# Nanobody mutations at a helical site on a YlbF family regulator

A lone cysteine sat among the leucine, tyrosine and glutamine side chains of the largely helical site studied here. The target was a YlbF family regulator, and the binder was a nanobody. All structures and binding effects described are computed predictions, not experimental findings.

Target sequence: MKLEGCLEQAVEALVGAIKGSDAYGKYLSALAAVKQQPELKQQIDRFRRENYIMQNTGDMAFERIEQFEREYSDFRENPLVSDFLAAELALCRTIQQINFNITEALDFE

Starting nanobody: EVQLVESGGGLVQPGGSLRLSCAASGFTFLTMAMSWVRQAPGKGLEWVATISPISGSTDYVDSVKGRFTISRDNAKKSLYLQMNSLRAEDTAVYYCARFDLYNYGIDYRGQGTLVTVSS

Here is the predicted structure of the unmutated complex.
Amino acid sequence: MKLEGCLEQAVEALVGAIKGSDAYGKYLSALAAVKQQPELKQQIDRFRRENYIMQNTGDMAFERIEQFEREYSDFRENPLVSDFLAAELALCRTIQQINFNITEALDFE
Amino acid sequence: EVQLVESGGGLVQPGGSLRLSCAASGFTFLTMAMSWVRQAPGKGLEWVATISPISGSTDYVDSVKGRFTISRDNAKKSLYLQMNSLRAEDTAVYYCARFDLYNYGIDYRGQGTLVTVSS
């Protein structure tokens, strides 16, 4: 759905402000570092997707969950992975605070 | 069913300390980023602290850095916030929250625990 003119312009301005932020700059730097190892980025994407599925799927085998947790713990010991995930989370927190501010201002009932 | 139950709030004097706890159930706690979010009386929600999955990195809003410490106990599926050097502006309802990085935001929070910092 396309936004109307003034809303579209406001959203473009907001995105520009986010892209100018320290959080976004750190995210881009961490992403670039991980992407220089293509298998590493693919592993990050796979673990993120599998975690989402695991959280939203019913009865999974207990051993499969434990294996995933071990693999993820080992994977996060890589400093490039750890730095990327932290930078991504910080950017997500920025976006979430913006959403909080918008919903507070609109006072939904 | 996802449940997050906060506890440990109360009345405390400025300069005092409190430790908030959050008991998590109904999901795989270890692999989820967790946060504390607060809402002061008559104000909007404010992000306070986040801890990465497992026992990864922590981050804080500037106003609480050096005073608050977020931690997790993955075996007990519990999240904690140690609050030291409390100030009147820290008065708020504190919520335990789960981050969904796939959708880039908080997808569940508890009912909250009230912290009042007053003389």

Numbering ran sequentially along each chain rather than by an antibody scheme. Each mutant was made from, and compared with, the baseline, meaning the best design so far.

## F99S

F99S in CDR3 was predicted to be severely damaging. The phenylalanine had rested against target L89 and C92, and the mutant could not be docked reliably. Serine probably gave up that nonpolar contact without supplying an adequate replacement.

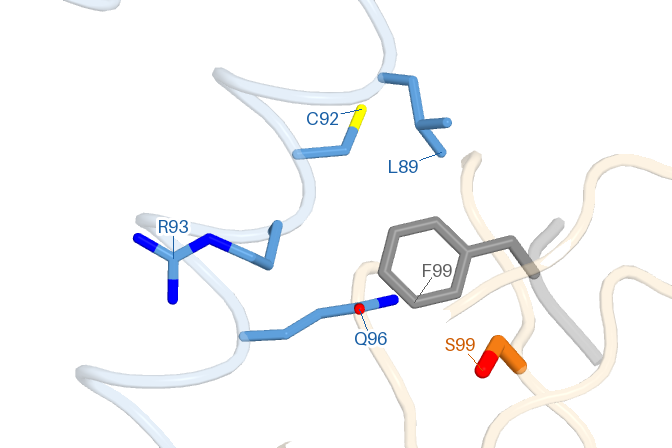
F99S beside target L89, C92, R93 and Q96, with the old side chain gray, the new one orange and target residues blue. The close-ups each come from a single predicted structure, whose polar contacts are dashed; some don't hold up in repeat predictions, and the text doesn't count them.

## T31F

The CDR1 mutant T31F was predicted to bind far more weakly. Threonine had hydrogen-bonded to target N51 and Q55 while touching F68 and Y72. No dependable complex emerged, plausibly because phenylalanine is much larger and lacks a hydroxyl.

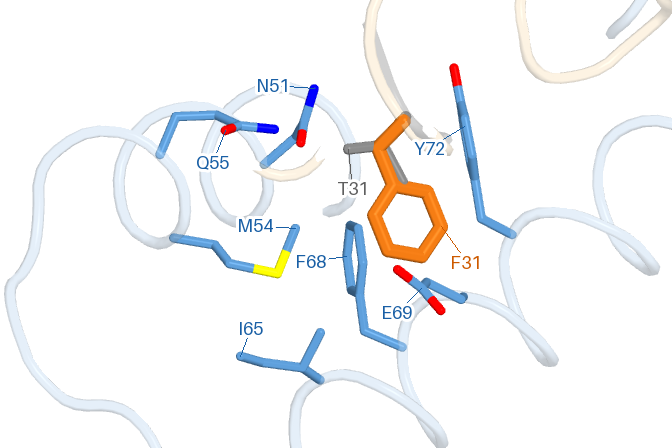
T31F overlaid on the earlier pose, near target N51, Q55, F68 and Y72.

## T31I

T31I gave a poorer predicted binder. Its placement was uncertain, but the penalty was milder than with phenylalanine. Isoleucine keeps threonine's branching, suggesting that small size or polarity also mattered beside target N51 and Q55.

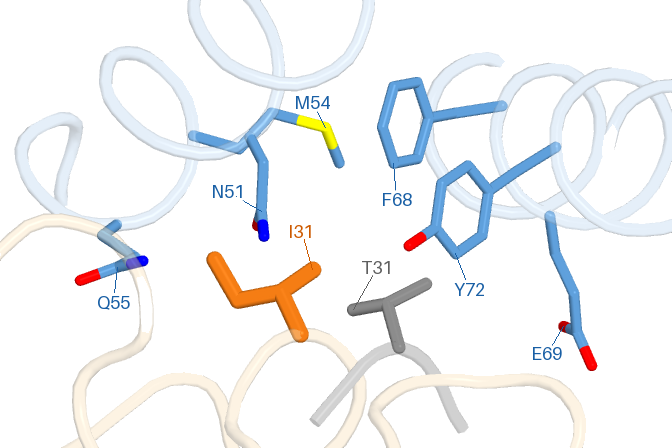
T31I among target N51, Q55, F68 and Y72.

## I54L and Y102M

Together, I54L and Y102M were predicted to be tolerated, leaving the baseline in place. In CDR2, residue 54 kept target S73 and traded Y72 for R76. In CDR3, methionine kept target Y52 and added R48. These nonpolar replacements apparently redistributed contact without net benefit.

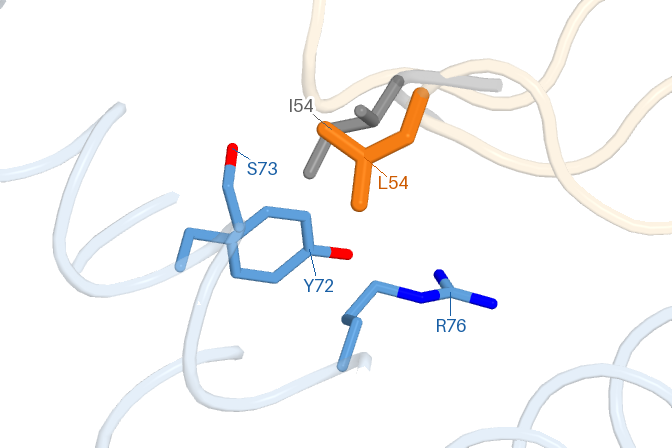
I54L beside target Y72, S73 and R76.

## S52R and Y104S

Combining S52R with Y104S produced a much poorer predicted binder. Binder S52 had only grazed target R76 and L89, whereas binder Y104 had lain against target C92. Charge repulsion near target R76 or loss of the ring could explain why no convincing fit was found.

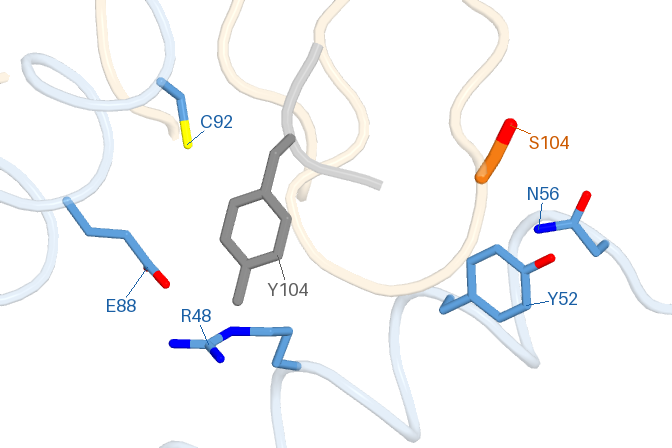
Y104S overlaid on the earlier pose, near target Y52, E88 and C92.

## T31G and F99G

The pair T31G and F99G was predicted to be highly damaging. It removed side chains facing target N51 and Q55 in one patch and L89 and C92 in another, leaving the binding mode unresolved. Glycine may also have loosened both loops.

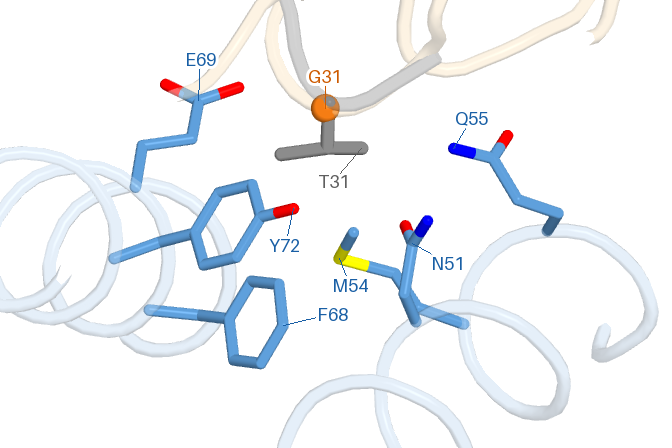
T31G overlaid on the earlier pose, near target N51, Q55, F68 and Y72.

## T31K and N103T

With T31K and N103T, the nanobody was predicted to bind much more weakly. Binder N103 had scarcely reached target Y52, so a long, charged lysine in threonine's closely surrounded position seemed the likelier cause. The mutations were not separated, however, and their contacts were uncertain.

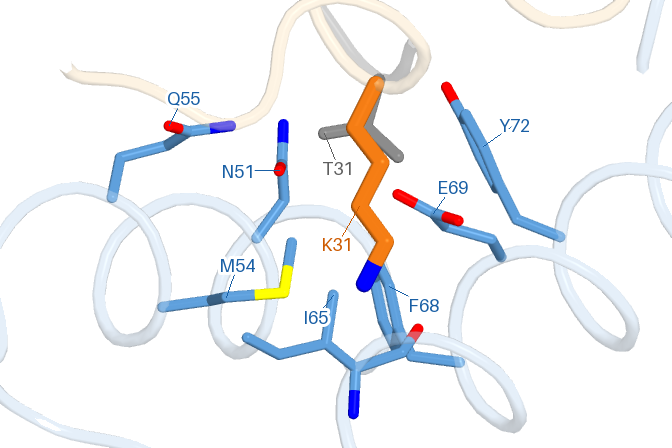
T31K overlaid on the earlier pose, near target N51, Q55, F68 and E69.

## T50S and D59G

T50S with D59G, both in CDR2, made a far poorer predicted binder. Threonine had touched target L89, and aspartate had formed a salt bridge with target R93. Losing a methyl group, a charge or both may have undermined the complex, which could not be modelled confidently.

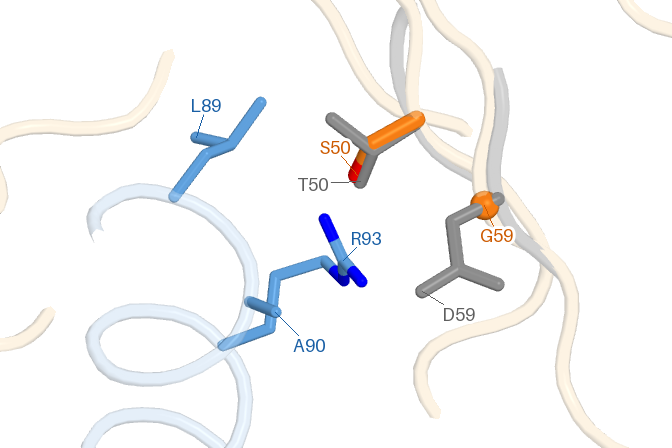
T50S and D59G overlaid on the earlier pose, near target L89, A90 and R93.

## D100L and G105L

Introducing D100L and G105L into CDR3 was predicted to be very damaging. The original residues had merely brushed target Y52 and Q96, respectively, and the mutant had no reliable placement. The contacts did not explain this result.

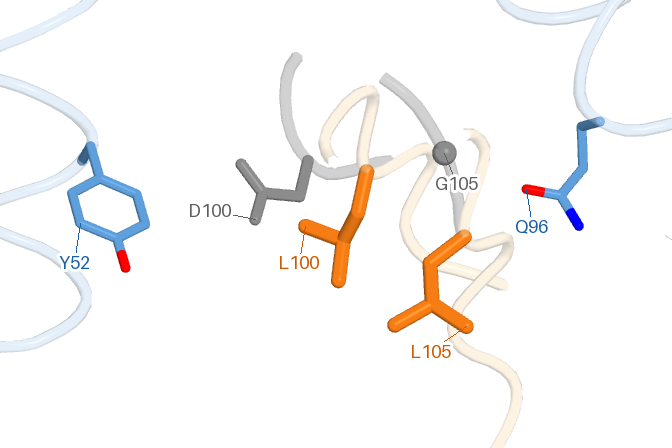
D100L and G105L overlaid on the earlier pose, near target Y52 and Q96.

## P53D and Y102K

The mutant carrying P53D and Y102K was predicted to bind more weakly. Proline had leaned on target Y72, and tyrosine on target Y52. Charged replacements may have suited these aromatic surfaces less well, although their arrangement remained unclear.

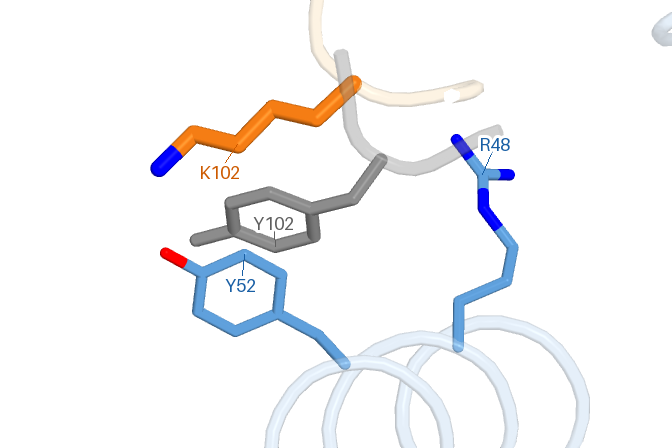
Y102K beside target R48 and Y52.

## M32Y and Y102L

M32Y with Y102L was predicted to be advantageous, and this mutant became the baseline. Binder Y32 retained the contact with target Q55, as L102 did with target Y52. Nearby, binder L30 gained target I65, while binder T28 exchanged its earlier contacts for a hydrogen bond to the backbone of target M54. Binder T31 traded a hydrogen bond to target N51 for packing. A reseated CDR1 may have helped, but neither mutation could be credited alone.

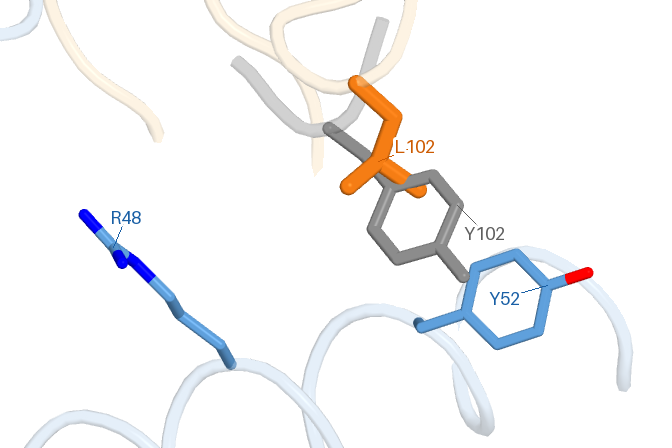
Y102L beside target R48 and Y52.

## Y32F and S55T

Adding Y32F and S55T gave a much poorer predicted binder. Phenylalanine still met target Q55, while residue 55 replaced a backbone hydrogen bond to target R76 with packing against R76 and S82. Binder S57 also lost its bond to that arginine, and binder I54 shifted from target E69 and Y72 toward F47 and R76. Disturbed CDR2 bonding was a plausible cause, as was the missing tyrosine hydroxyl.

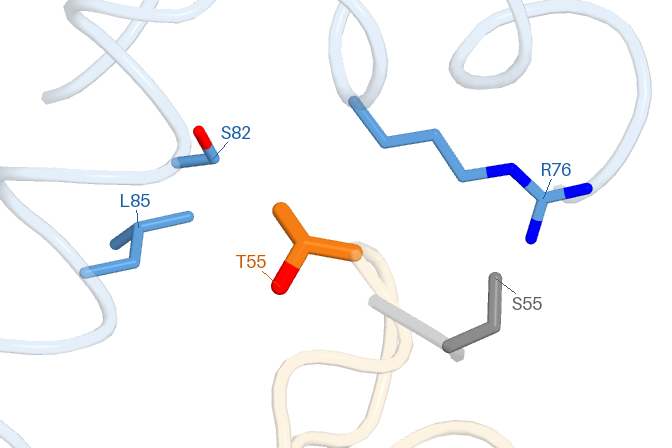
S55T near target R76, S82 and L85, with the old binder overlaid on the new pose.

## T31G and G105V

Paired with G105V, T31G was predicted to be strongly damaging. Binder T31 had nestled against target N51, M54 and Q55, whereas binder G105 had hardly touched target Q96. No trustworthy complex resulted, consistent with every earlier replacement of this threonine.

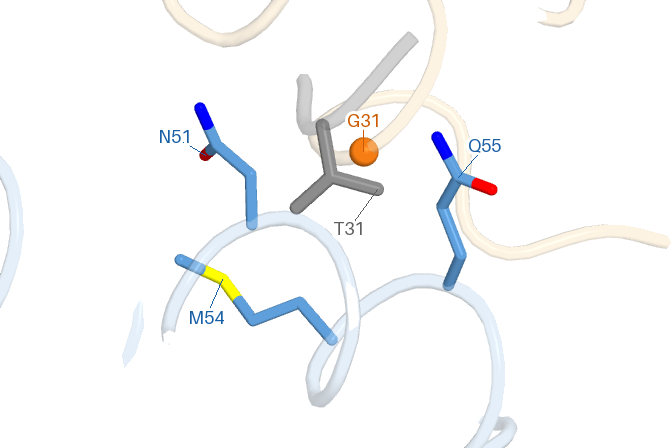
T31G beside target N51, M54 and Q55.

## Y32T and I54N

The nanobody bearing Y32T and I54N was predicted to bind far more weakly. Tyrosine had covered target Q55, and isoleucine had contacted target F68, E69 and Y72. The new contacts were uncertain, but a shorter threonine and a polar asparagine probably offered less packing surface.

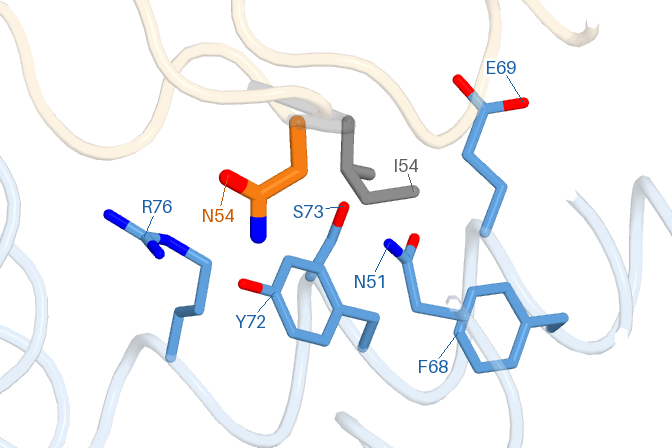
I54N overlaid on the earlier pose, near target F68, E69 and Y72.

## S52M and L102F

S52M and L102F together yielded a far poorer predicted binder. Serine had sat at the edge of target R76 and L89, and leucine against target Y52. The mutant could not be placed securely. Since binder position 102 had previously accommodated a ring, crowding by methionine was a reasonable but unproven explanation.

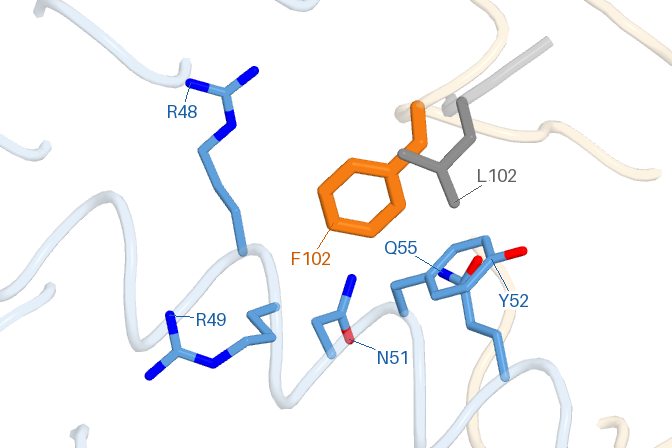
L102F near target R48, Y52 and Q55.

## F99D

The F99D mutant was predicted to bind more tightly and became the baseline. Phenylalanine had by now packed against target C92 and Q96, whereas aspartate hydrogen-bonded to Q96. The gain came despite lost contacts from binder V37, W47 and T50 to target F100, Q97 and L89, respectively. A carboxylate can accept a bond from a glutamine amide, perhaps compensating for the ring as serine had not, although serine was tested on a different baseline.

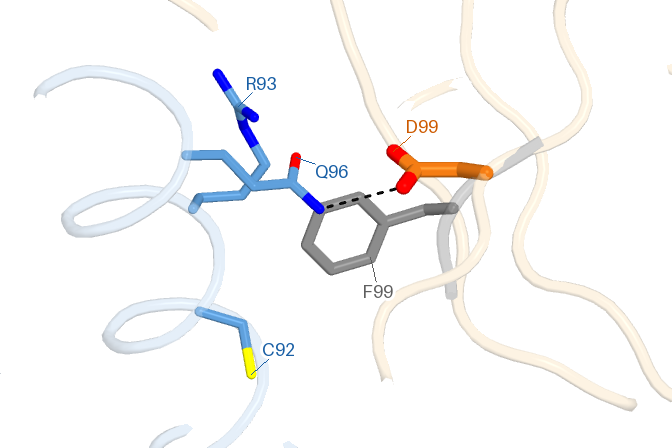
F99D beside target C92, R93 and Q96.

## D59R

D59R was predicted to be severely damaging. Aspartate had lain against target R93, so the mutation probably brought two positive charges together. No credible binding geometry was obtained.

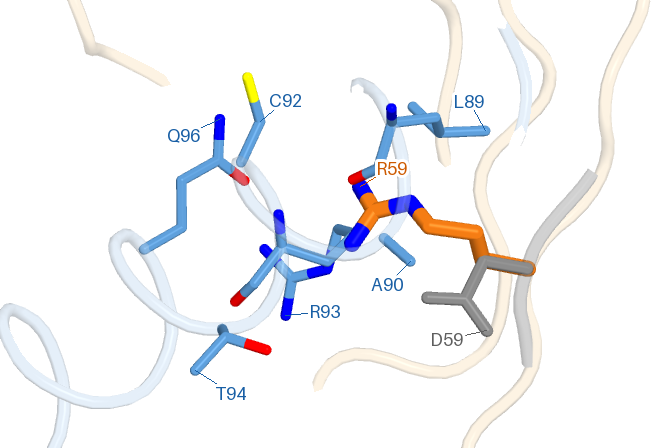
D59R overlaid on the earlier pose, near target L89, A90 and R93.

## Y104F and G105V

Y104F with G105V made a better predicted binder, and both were retained. Phenylalanine preserved the ring's contacts with target C92, I95 and Q96 and added a backbone hydrogen bond to target N99. Binder V105 gained a backbone bond to target Q96, while binder D59 lost contact with target R93. The backbone bonds suggested a better-seated CDR3, without showing which mutation was responsible.

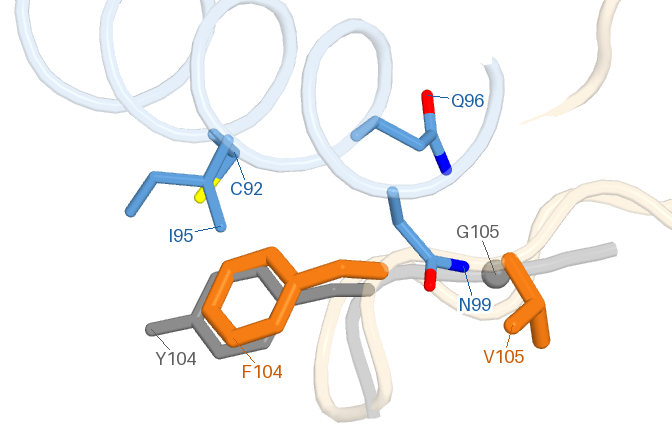
Y104F and G105V beside target C92, I95, Q96 and N99.

## The resulting design

The best design carried M32Y, F99D, Y102L, Y104F and G105V. It was predicted to bind far more tightly than the start, with moderate confidence in the modelled interface.

Final nanobody: EVQLVESGGGLVQPGGSLRLSCAASGFTFLTYAMSWVRQAPGKGLEWVATISPISGSTDYVDSVKGRFTISRDNAKKSLYLQMNSLRAEDTAVYYCARDDLLNFVIDYRGQGTLVTVSS

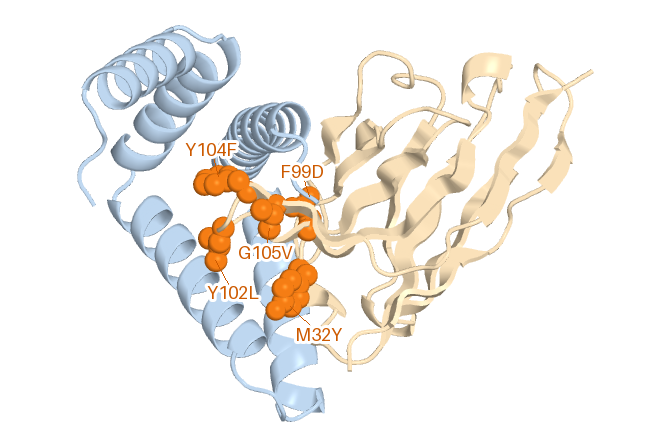
The final complex, with the target pale blue, the binder pale orange and side chains differing from the start as orange spheres.

## What the target wants from a binder

In CDR3, the predictions favored D99 as a hydrogen-bond acceptor for target Q96, accompanied by nonpolar side chains: L101 on target L89, L102 on target Y52, and F104 over target C92 and I95. Backbone bonds from binder F104 and V105 completed this patch.

In CDR1, they favored the small, polar T31 against target N51 and Q55, with binder Y32 alongside. In CDR2, they favored a nonpolar residue at 54 near target F68 and Y72, and serines at 55 and 57 bonding to target R76.

The predictions argued against replacing binder T31, placing serine at 99, or setting a positive charge opposite target R93. Bulky residues at binder position 52 also looked unfavorable, although that evidence came only from paired mutations.